The starting design is a nanobody aimed at a RelE/StbE family addiction module toxin from the Parcubacteria group, and it has no reliably placed position on that target. Every structure and verdict here comes from computation, with no experiment behind it.

Target: MLSVHYHKNFKKQFKRLPKNIQNKFGMKLAAFLSESYSMELNNHSLTGEWRGHRSIDITGDIRAVYKIENETNLLVAIGSHNQLYK

Starting nanobody: QVQLQESGGGLVQPGGSLRLSCAASGRTFGSYAMGWFRQAPGKGREFVASILSELGLTDYTDSVKGRFTISRDNAKNTMYLQMNNLKPEDTATYYCARARPGVLGHREDDMDHWGQGTQVTVSS

Co-folded model of the target and the binder:
């Protein structure tokens, strides 16, 4: 089981999210820890500026971005599609 | 190997406060959910509070909301439960526990490591 770590940028963005979204992230994280490629997560590779990173769905619009680094999952950003991919 | 040790229990009057500590050894914190459970005499062990890792996401059973606060000190590898405005109904043995990977720590069946328990008695 790969561990999960949180980049300081992720933590800053997370703290600004509404409580209901923070709770939804907790549910999605549980799913991720159980099976990283579960269909509900829509886990996929990113391109361009986010090359080498992956995305998982938190809500219909909110995404969490991570990368695999030294056999760990490092969460680097969380936000709306527009906030992350501009 | 994970070992958990509770402390801070005792006898307190109604309306009083206690702070429980759960000292952990080994690779316990980080991505794991941690929780507090309690067991009153003649009853099953019930969920009290949980905290998810260093994000600080918390949850509480309804009867303790507004009175109990769960927290973590990652540097000390210690989890806390601040219990304010204690009531006789809070009398129980309190256990800290670590959840298996991939669960949020709300259910007794999700926990794979348990402390020995500390007694909290609220009596007039």
């Amino acid at each position: 089981m790969l561990s999960v770590h949180y980049h300081k940028n992720f933590k800053k963005q997370f703290k600004r999210l509404p409580k209901n979204i923070q709770n939804k992230f907790g549910m999605k994280l549980a799913a991720f820890l159980s099976e990283s490629y579960s269909m509900e997560l829509n886990n996929h590779s990113l391109t361009g500026e986010w090359r080498g990173h992956r995305s998982i769905d938190i809500t219909g619009d909110i995404r969490a971005v991570y990368k695999i680094e030294n056999e760990t999952n490092l969460l680097v950003a969380i936000g709306s599609h527009n906030q992350l991919y501009k | 190997q994970v070992q958990l040790q509770e402390s801070g229990g005792g006898l307190v009057q109604p309306g009083g406060s206690l702070r429980l500590s759960c000292a952990a050894s080994g690779r316990t914190f980080g991505s794991y959910a941690m929780g507090w459970f309690r067991q009153a005499p003649g009853k099953g062990r019930e969920f009290v509070a949980s905290i998810l890792s260093e994000l600080g996401l918390t949850d509480y059973t309804d009867s303790v909301k507004g009175r109990f606060t769960i927290s973590r000190d990652n540097a000390k590898n210690t989890m806390y439960l601040q219990m304010n405005n204690l009531k006789p109904e809070d009398t129980a043995t309190y256990y800290c526990a670590r959840a298996r990977p991939g669960v949020l720590g709300h259910r007794e069946d999700d926990m794979d490591h348990w402390g020995q328990g500390t007694q909290v008695t609220v009596s007039s």

Numbering runs sequentially along each chain, without an antibody scheme. Substitutions are always in the binder, and each design is compared with the best design so far.

## Three leucines

Does L52W/L55F/L104S disrupt the binder's association with the target? Yes, predicted association suffers. Two CDR2 leucines become aromatic and one in CDR3 becomes small and polar, but without a dependable pose, contacts cannot explain the loss.

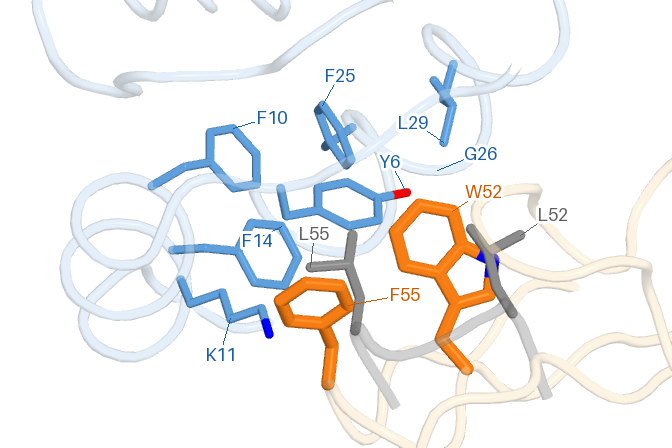
L55F and L52W near target Tyr6, Phe10 and Phe14, with old side chains gray, new ones orange and target residues blue. Here and below, any dashes link polar atoms that lie close in one sampled model; the text follows the consensus of the predictions, so the two can differ.

## Branching and a charge

Does L57V/P101R/L104I weaken or strengthen the binder's grip? It is predicted to weaken it. Two leucines become beta-branched, and a rigid CDR3 proline becomes a flexible, charged arginine. The binder's placement stays uncertain, and so does the cause.

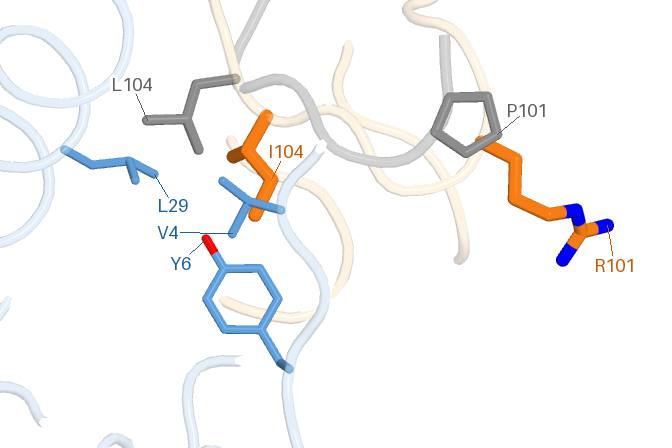
L104I and P101R, overlaid on the new pose, with target Val4, Tyr6 and Leu29.

## A lysine in CDR2

Is binding worse or better with L52I/L57K/G102A? Worse, in the prediction. CDR2 trades a hydrophobic side chain for a charge and CDR3 gains a methyl group, with no trustworthy interface to show which matters.

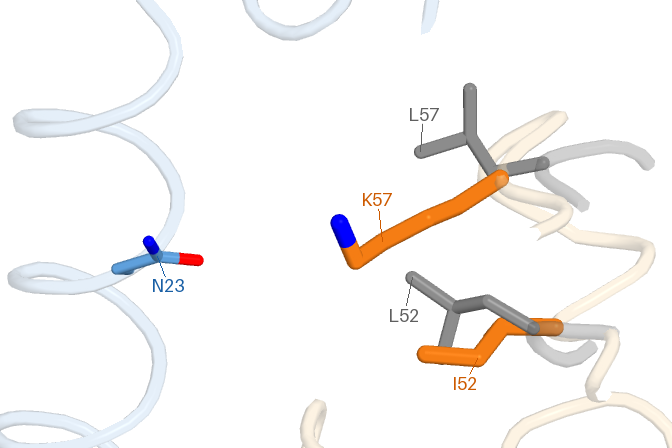
L57K and L52I, overlaid on the new pose, with target Asn23.

## Two serines

Should G102S/D109S go into affinity maturation? It is optional, since predicted binding is about the same. Adding a hydroxyl and removing a charge in CDR3 leaves the pose unresolved, so we keep the starting design.

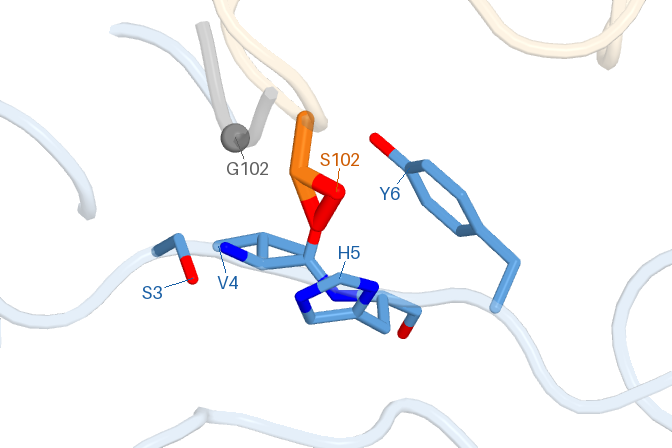
G102S, overlaid on the new pose, with target Ser3, Val4, His5 and Tyr6.

## Polar groups in CDR2

Does L55Y/L57N disrupt association? Yes, the computed association is poorer. Both leucines give way to side chains that can form hydrogen bonds, but no settled pose shows them finding partners.

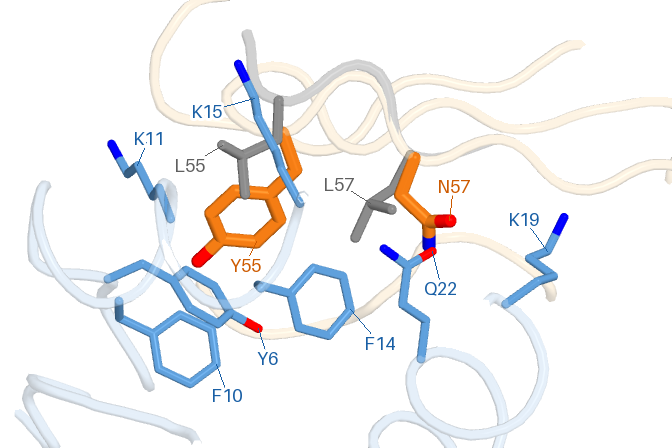
L55Y and L57N, overlaid on the new pose, with target Tyr6, Phe14 and Gln22.

## CDR1 and CDR3 together

Does F29I/G102S/D112A loosen or tighten the grip? The prediction is a looser grip. CDR1 loses an aromatic ring while CDR3 gains a serine and loses an acid. Again, there are no reliable contacts to interpret.

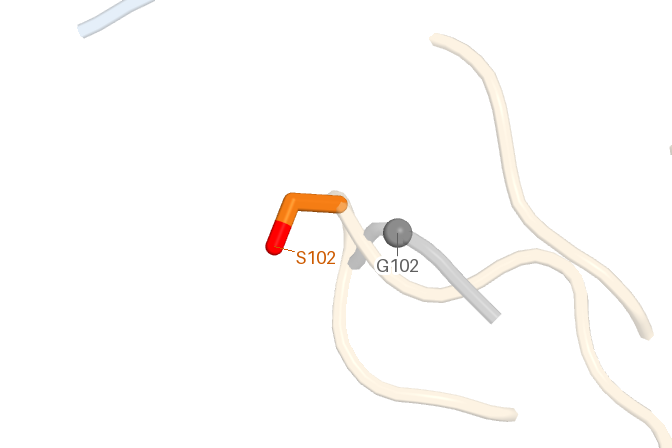
G102S, overlaid on the new pose, with no target residue close enough to draw.

## Two glycines

Is binding worse or better with G56N/G102N? It is predicted to be better, and a credible pose appears. Asn102 in CDR3 packs against target Leu33 and hydrogen-bonds to its backbone, something glycine has no side chain to do. Asn56 in CDR2 makes no lasting contact, though we cannot exclude a contribution. Both carry forward.

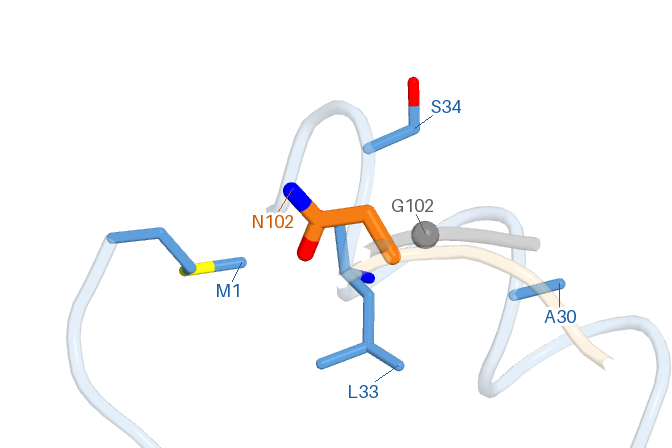
G102N with target Met1, Ala30, Leu33 and Ser34.

## Along CDR3

Should A99S/P101T/H106R be taken into maturation? Yes, it seems to boost predicted binding greatly. Yet none of these positions holds a steady target contact, before or after.

The changes lie elsewhere. Binder Leu55 gains packing on target Lys11, Leu57 on Phe14, and the Asn56 backbone bonds to Lys19. Meanwhile, binder Asn102 loses its packing on target Leu33, and Leu104 on Ala30. Perhaps a reshaped CDR3 lets the nanobody reseat itself. This becomes the best design so far.

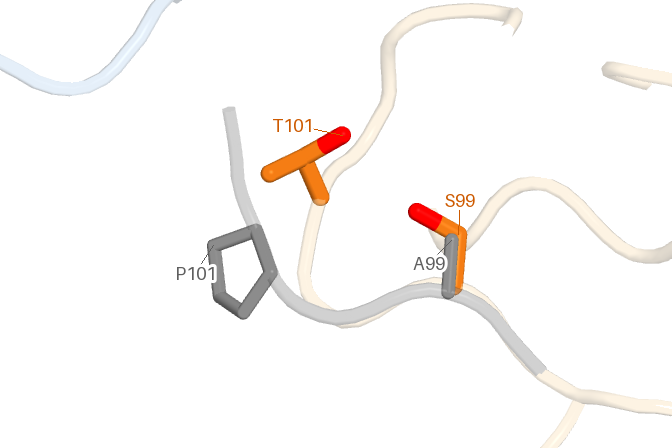
P101T and A99S, overlaid on the new pose, with no target residue close enough to draw.

## Reshaping hydrophobic side chains

Does L55I/L57Y/L104I disrupt association? Yes, severely, according to the prediction. Binder Leu55 nestles among target Tyr6, Phe10, Lys11, Phe14 and Phe25, whereas isoleucine keeps only Tyr6 and Phe14. Binder Val103 also loses target Val4 and Leu29.

There are gains: Tyr57 hydrogen-bonds to target Asn23, and Ile104 packs on Phe25, Gly26 and Leu29. They apparently cannot repay the lost packing.

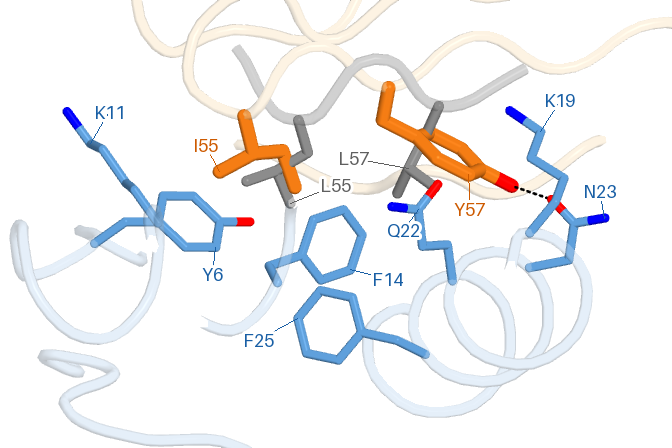
L55I and L57Y with target Tyr6, Phe14, Gln22 and Asn23.

## Serine, methionine and isoleucine

Does L55S/N56M/L104I weaken or strengthen the grip? It weakens the predicted grip sharply, and the pose becomes unreliable. Serine is probably too small and polar to replace Leu55 in the target's aromatic cluster, although the other two substitutions may share the blame.

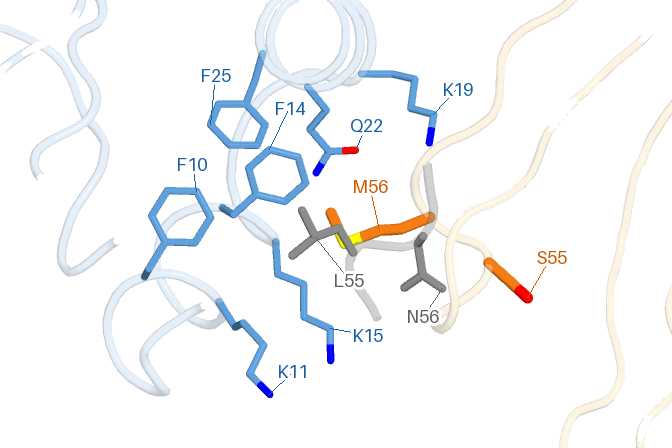
L55S and N56M, overlaid on the earlier pose, with target Phe10, Phe14 and Lys19.

## CDR3 beside a helix

Is binding worse or better with R100K/L104I/G105N? Better, as modelled. Where binder Leu104 only grazes target Ala30, Ile104 packs on Gly26, whose lack of a side chain leaves room on the helix. Asn105 brushes Ala30, and position 100 still has no regular contact. We keep all three, without crediting L104I alone, since it also appears in poorer designs.

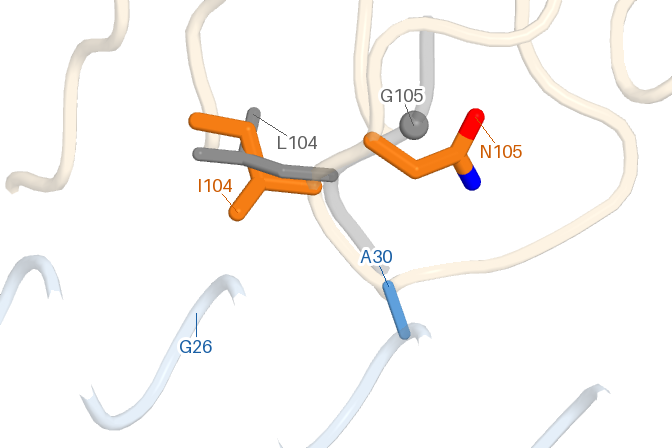
L104I and G105N with target Gly26 and Ala30.

## The start of CDR2

Does L52F/E54T/L55I belong in the maturation round? No, it seems to undermine predicted binding badly, leaving no dependable pose. Binder Leu52 and Glu54 both rest on target Tyr6, and Glu54 forms a salt bridge with Lys11 that neutral threonine cannot make. Losing that charge pair while reshaping Leu52 and Leu55 plausibly unseats the loop.

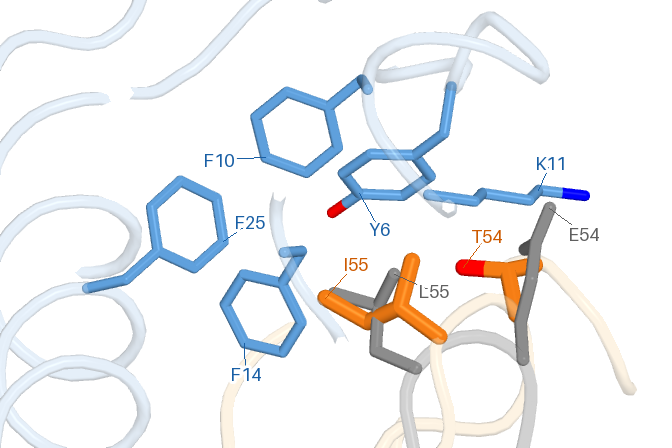
L55I and E54T with target Tyr6, Lys11 and Phe14.

## The middle of CDR3

Does N102H/V103I/N105S disrupt association? Yes, the predicted loss is large. Binder Asn102 by now lies along a target strand, hydrogen-bonding to the Val4 backbone and, through its own backbone, to Tyr6. Histidine makes neither bond.

Val103 fits among target Val4, Leu29, Ala30 and Leu33, while Ile103 packs only on Gly26 and Leu29. Ser105 drops the light touch on Ala30, and binder Leu55 and Ile104 lose packing too. The larger side chains may push the loop off the strand.

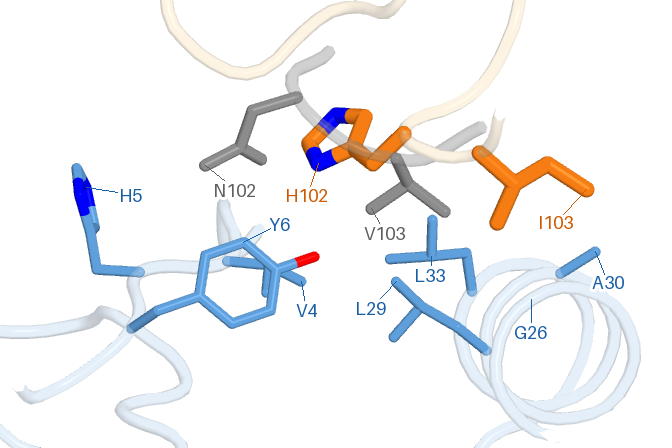
V103I and N102H with target Val4, Tyr6, Leu29 and Leu33.

## A serine and two aspartates

Does S53A/D109S/D110A weaken or strengthen the grip? It is predicted to strengthen it, although none of these residues touches the target consistently, before or after. Binder Thr58 gains a hydrogen bond to target Lys19 and Asn105 packs on Ala30, while Ile104 eases off Gly26. Removing a hydroxyl and two charges may adjust the loops indirectly. All three carry forward.

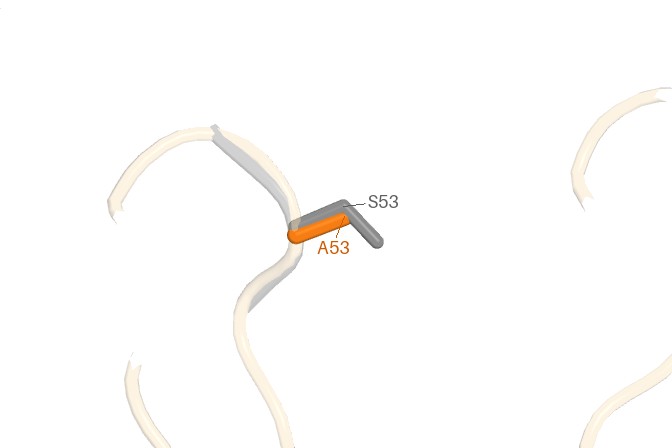
S53A, with no target residue close enough to draw.

## The CDR2 leucines

Is binding worse or better with L52V/L55N/L57V? Far worse in the prediction, and the binder loses its defined placement. These leucines together cover target Tyr6, Phe10, Lys11, Phe14 and Gln22. Shorter valines and a polar asparagine are probably poor partners for that largely aromatic surface.

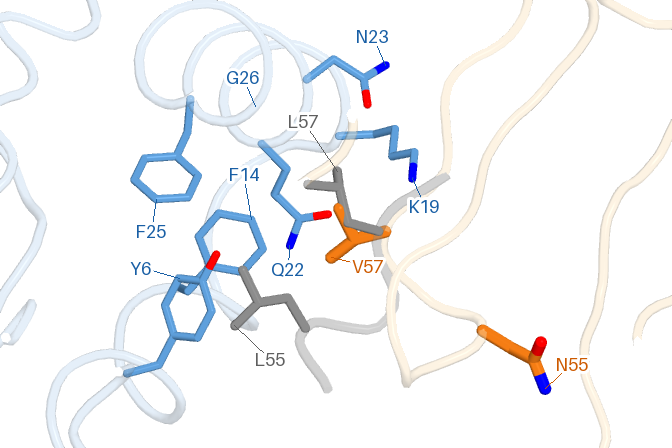
L55N and L57V, overlaid on the earlier pose, with target Tyr6, Phe14 and Gln22.

## Three isoleucines

Should L52I/S99I/V103I go forward for maturation? No, predicted binding falls steeply. Ile52 keeps target Tyr6, and position 99 remains without steady contact, but Ile103 loses Val4 and Ala30. The binder's Leu55, Thr58 and Asn105 each lose a contact as well. Both designs containing Ile103 give up the same two target residues, suggesting little room for an extra carbon.

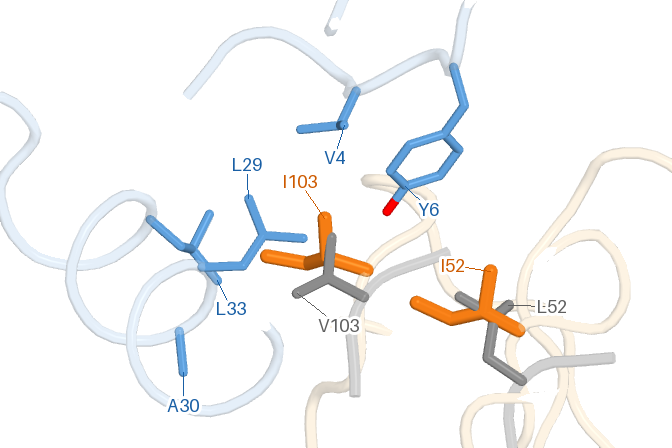
V103I and L52I with target Val4, Tyr6, Leu29 and Leu33.

## Two reversions

Does I104L/A110D disrupt association? Yes, predicted association drops greatly. Leu104 loses isoleucine's faint touch on target Gly26, and Asp110, like alanine, has no steady partner. Binder Thr58 loses a hydrogen bond to target Lys19 as the Asn56 backbone gains one, and Asn105 stops packing on Ala30. Such modest shifts do not fully explain the drop.

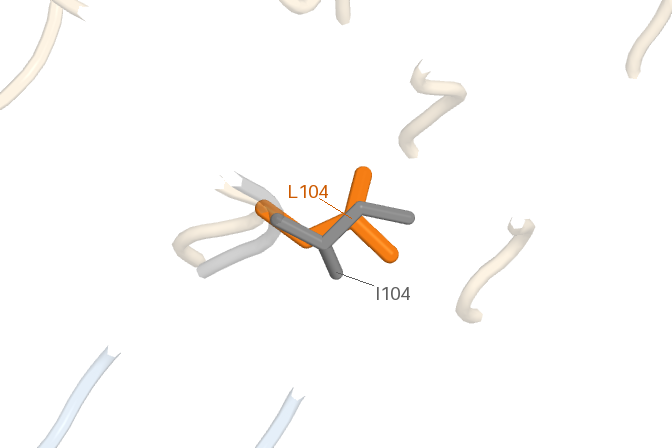
I104L, with no target residue close enough to draw.

## What the target asks for

The best design overall carries S53A/G56N/A99S/R100K/P101T/G102N/L104I/G105N/H106R/D109S/D110A. Its predicted binding is far better than the starting design's, with a confidently modelled interface.

Final nanobody: QVQLQESGGGLVQPGGSLRLSCAASGRTFGSYAMGWFRQAPGKGREFVASILAELNLTDYTDSVKGRFTISRDNAKNTMYLQMNNLKPEDTATYYCARSKTNVINRRESAMDHWGQGTQVTVSS

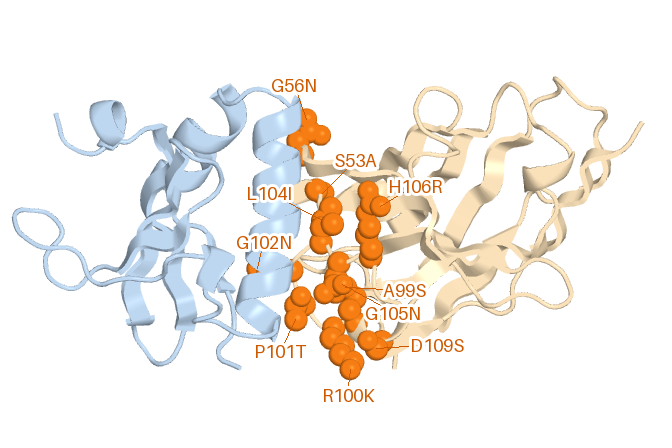
The final complex, with the target pale blue, the binder pale orange and side chains that differ from the start as orange spheres.

In CDR2, the predictions favor hydrophobic packing edged by polar contacts. Binder Leu55 sits against target Tyr6, Phe10, Lys11 and Phe14, flanked by Leu52 on Tyr6 and Leu57 on Phe14 and Gln22. Acidic Glu54 pairs with target Lys11, and Thr58 hydrogen-bonds to Lys19.

In CDR3, they favor compact side chains. Binder Asn102 hydrogen-bonds along the target strand at Val4 and Tyr6, Val103 fits between that strand and helical Leu29, Ala30 and Leu33, and Thr101 and Asn105 rest on Leu33 and Ala30 respectively. Away from steady contact, the favored combination keeps Ile104 and an uncharged residue at 110.

The predictions argue against replacing the CDR2 leucines, neutralizing Glu54, or enlarging Asn102 and Val103. Because every substitution is tested alongside others, these preferences are inferences from combinations.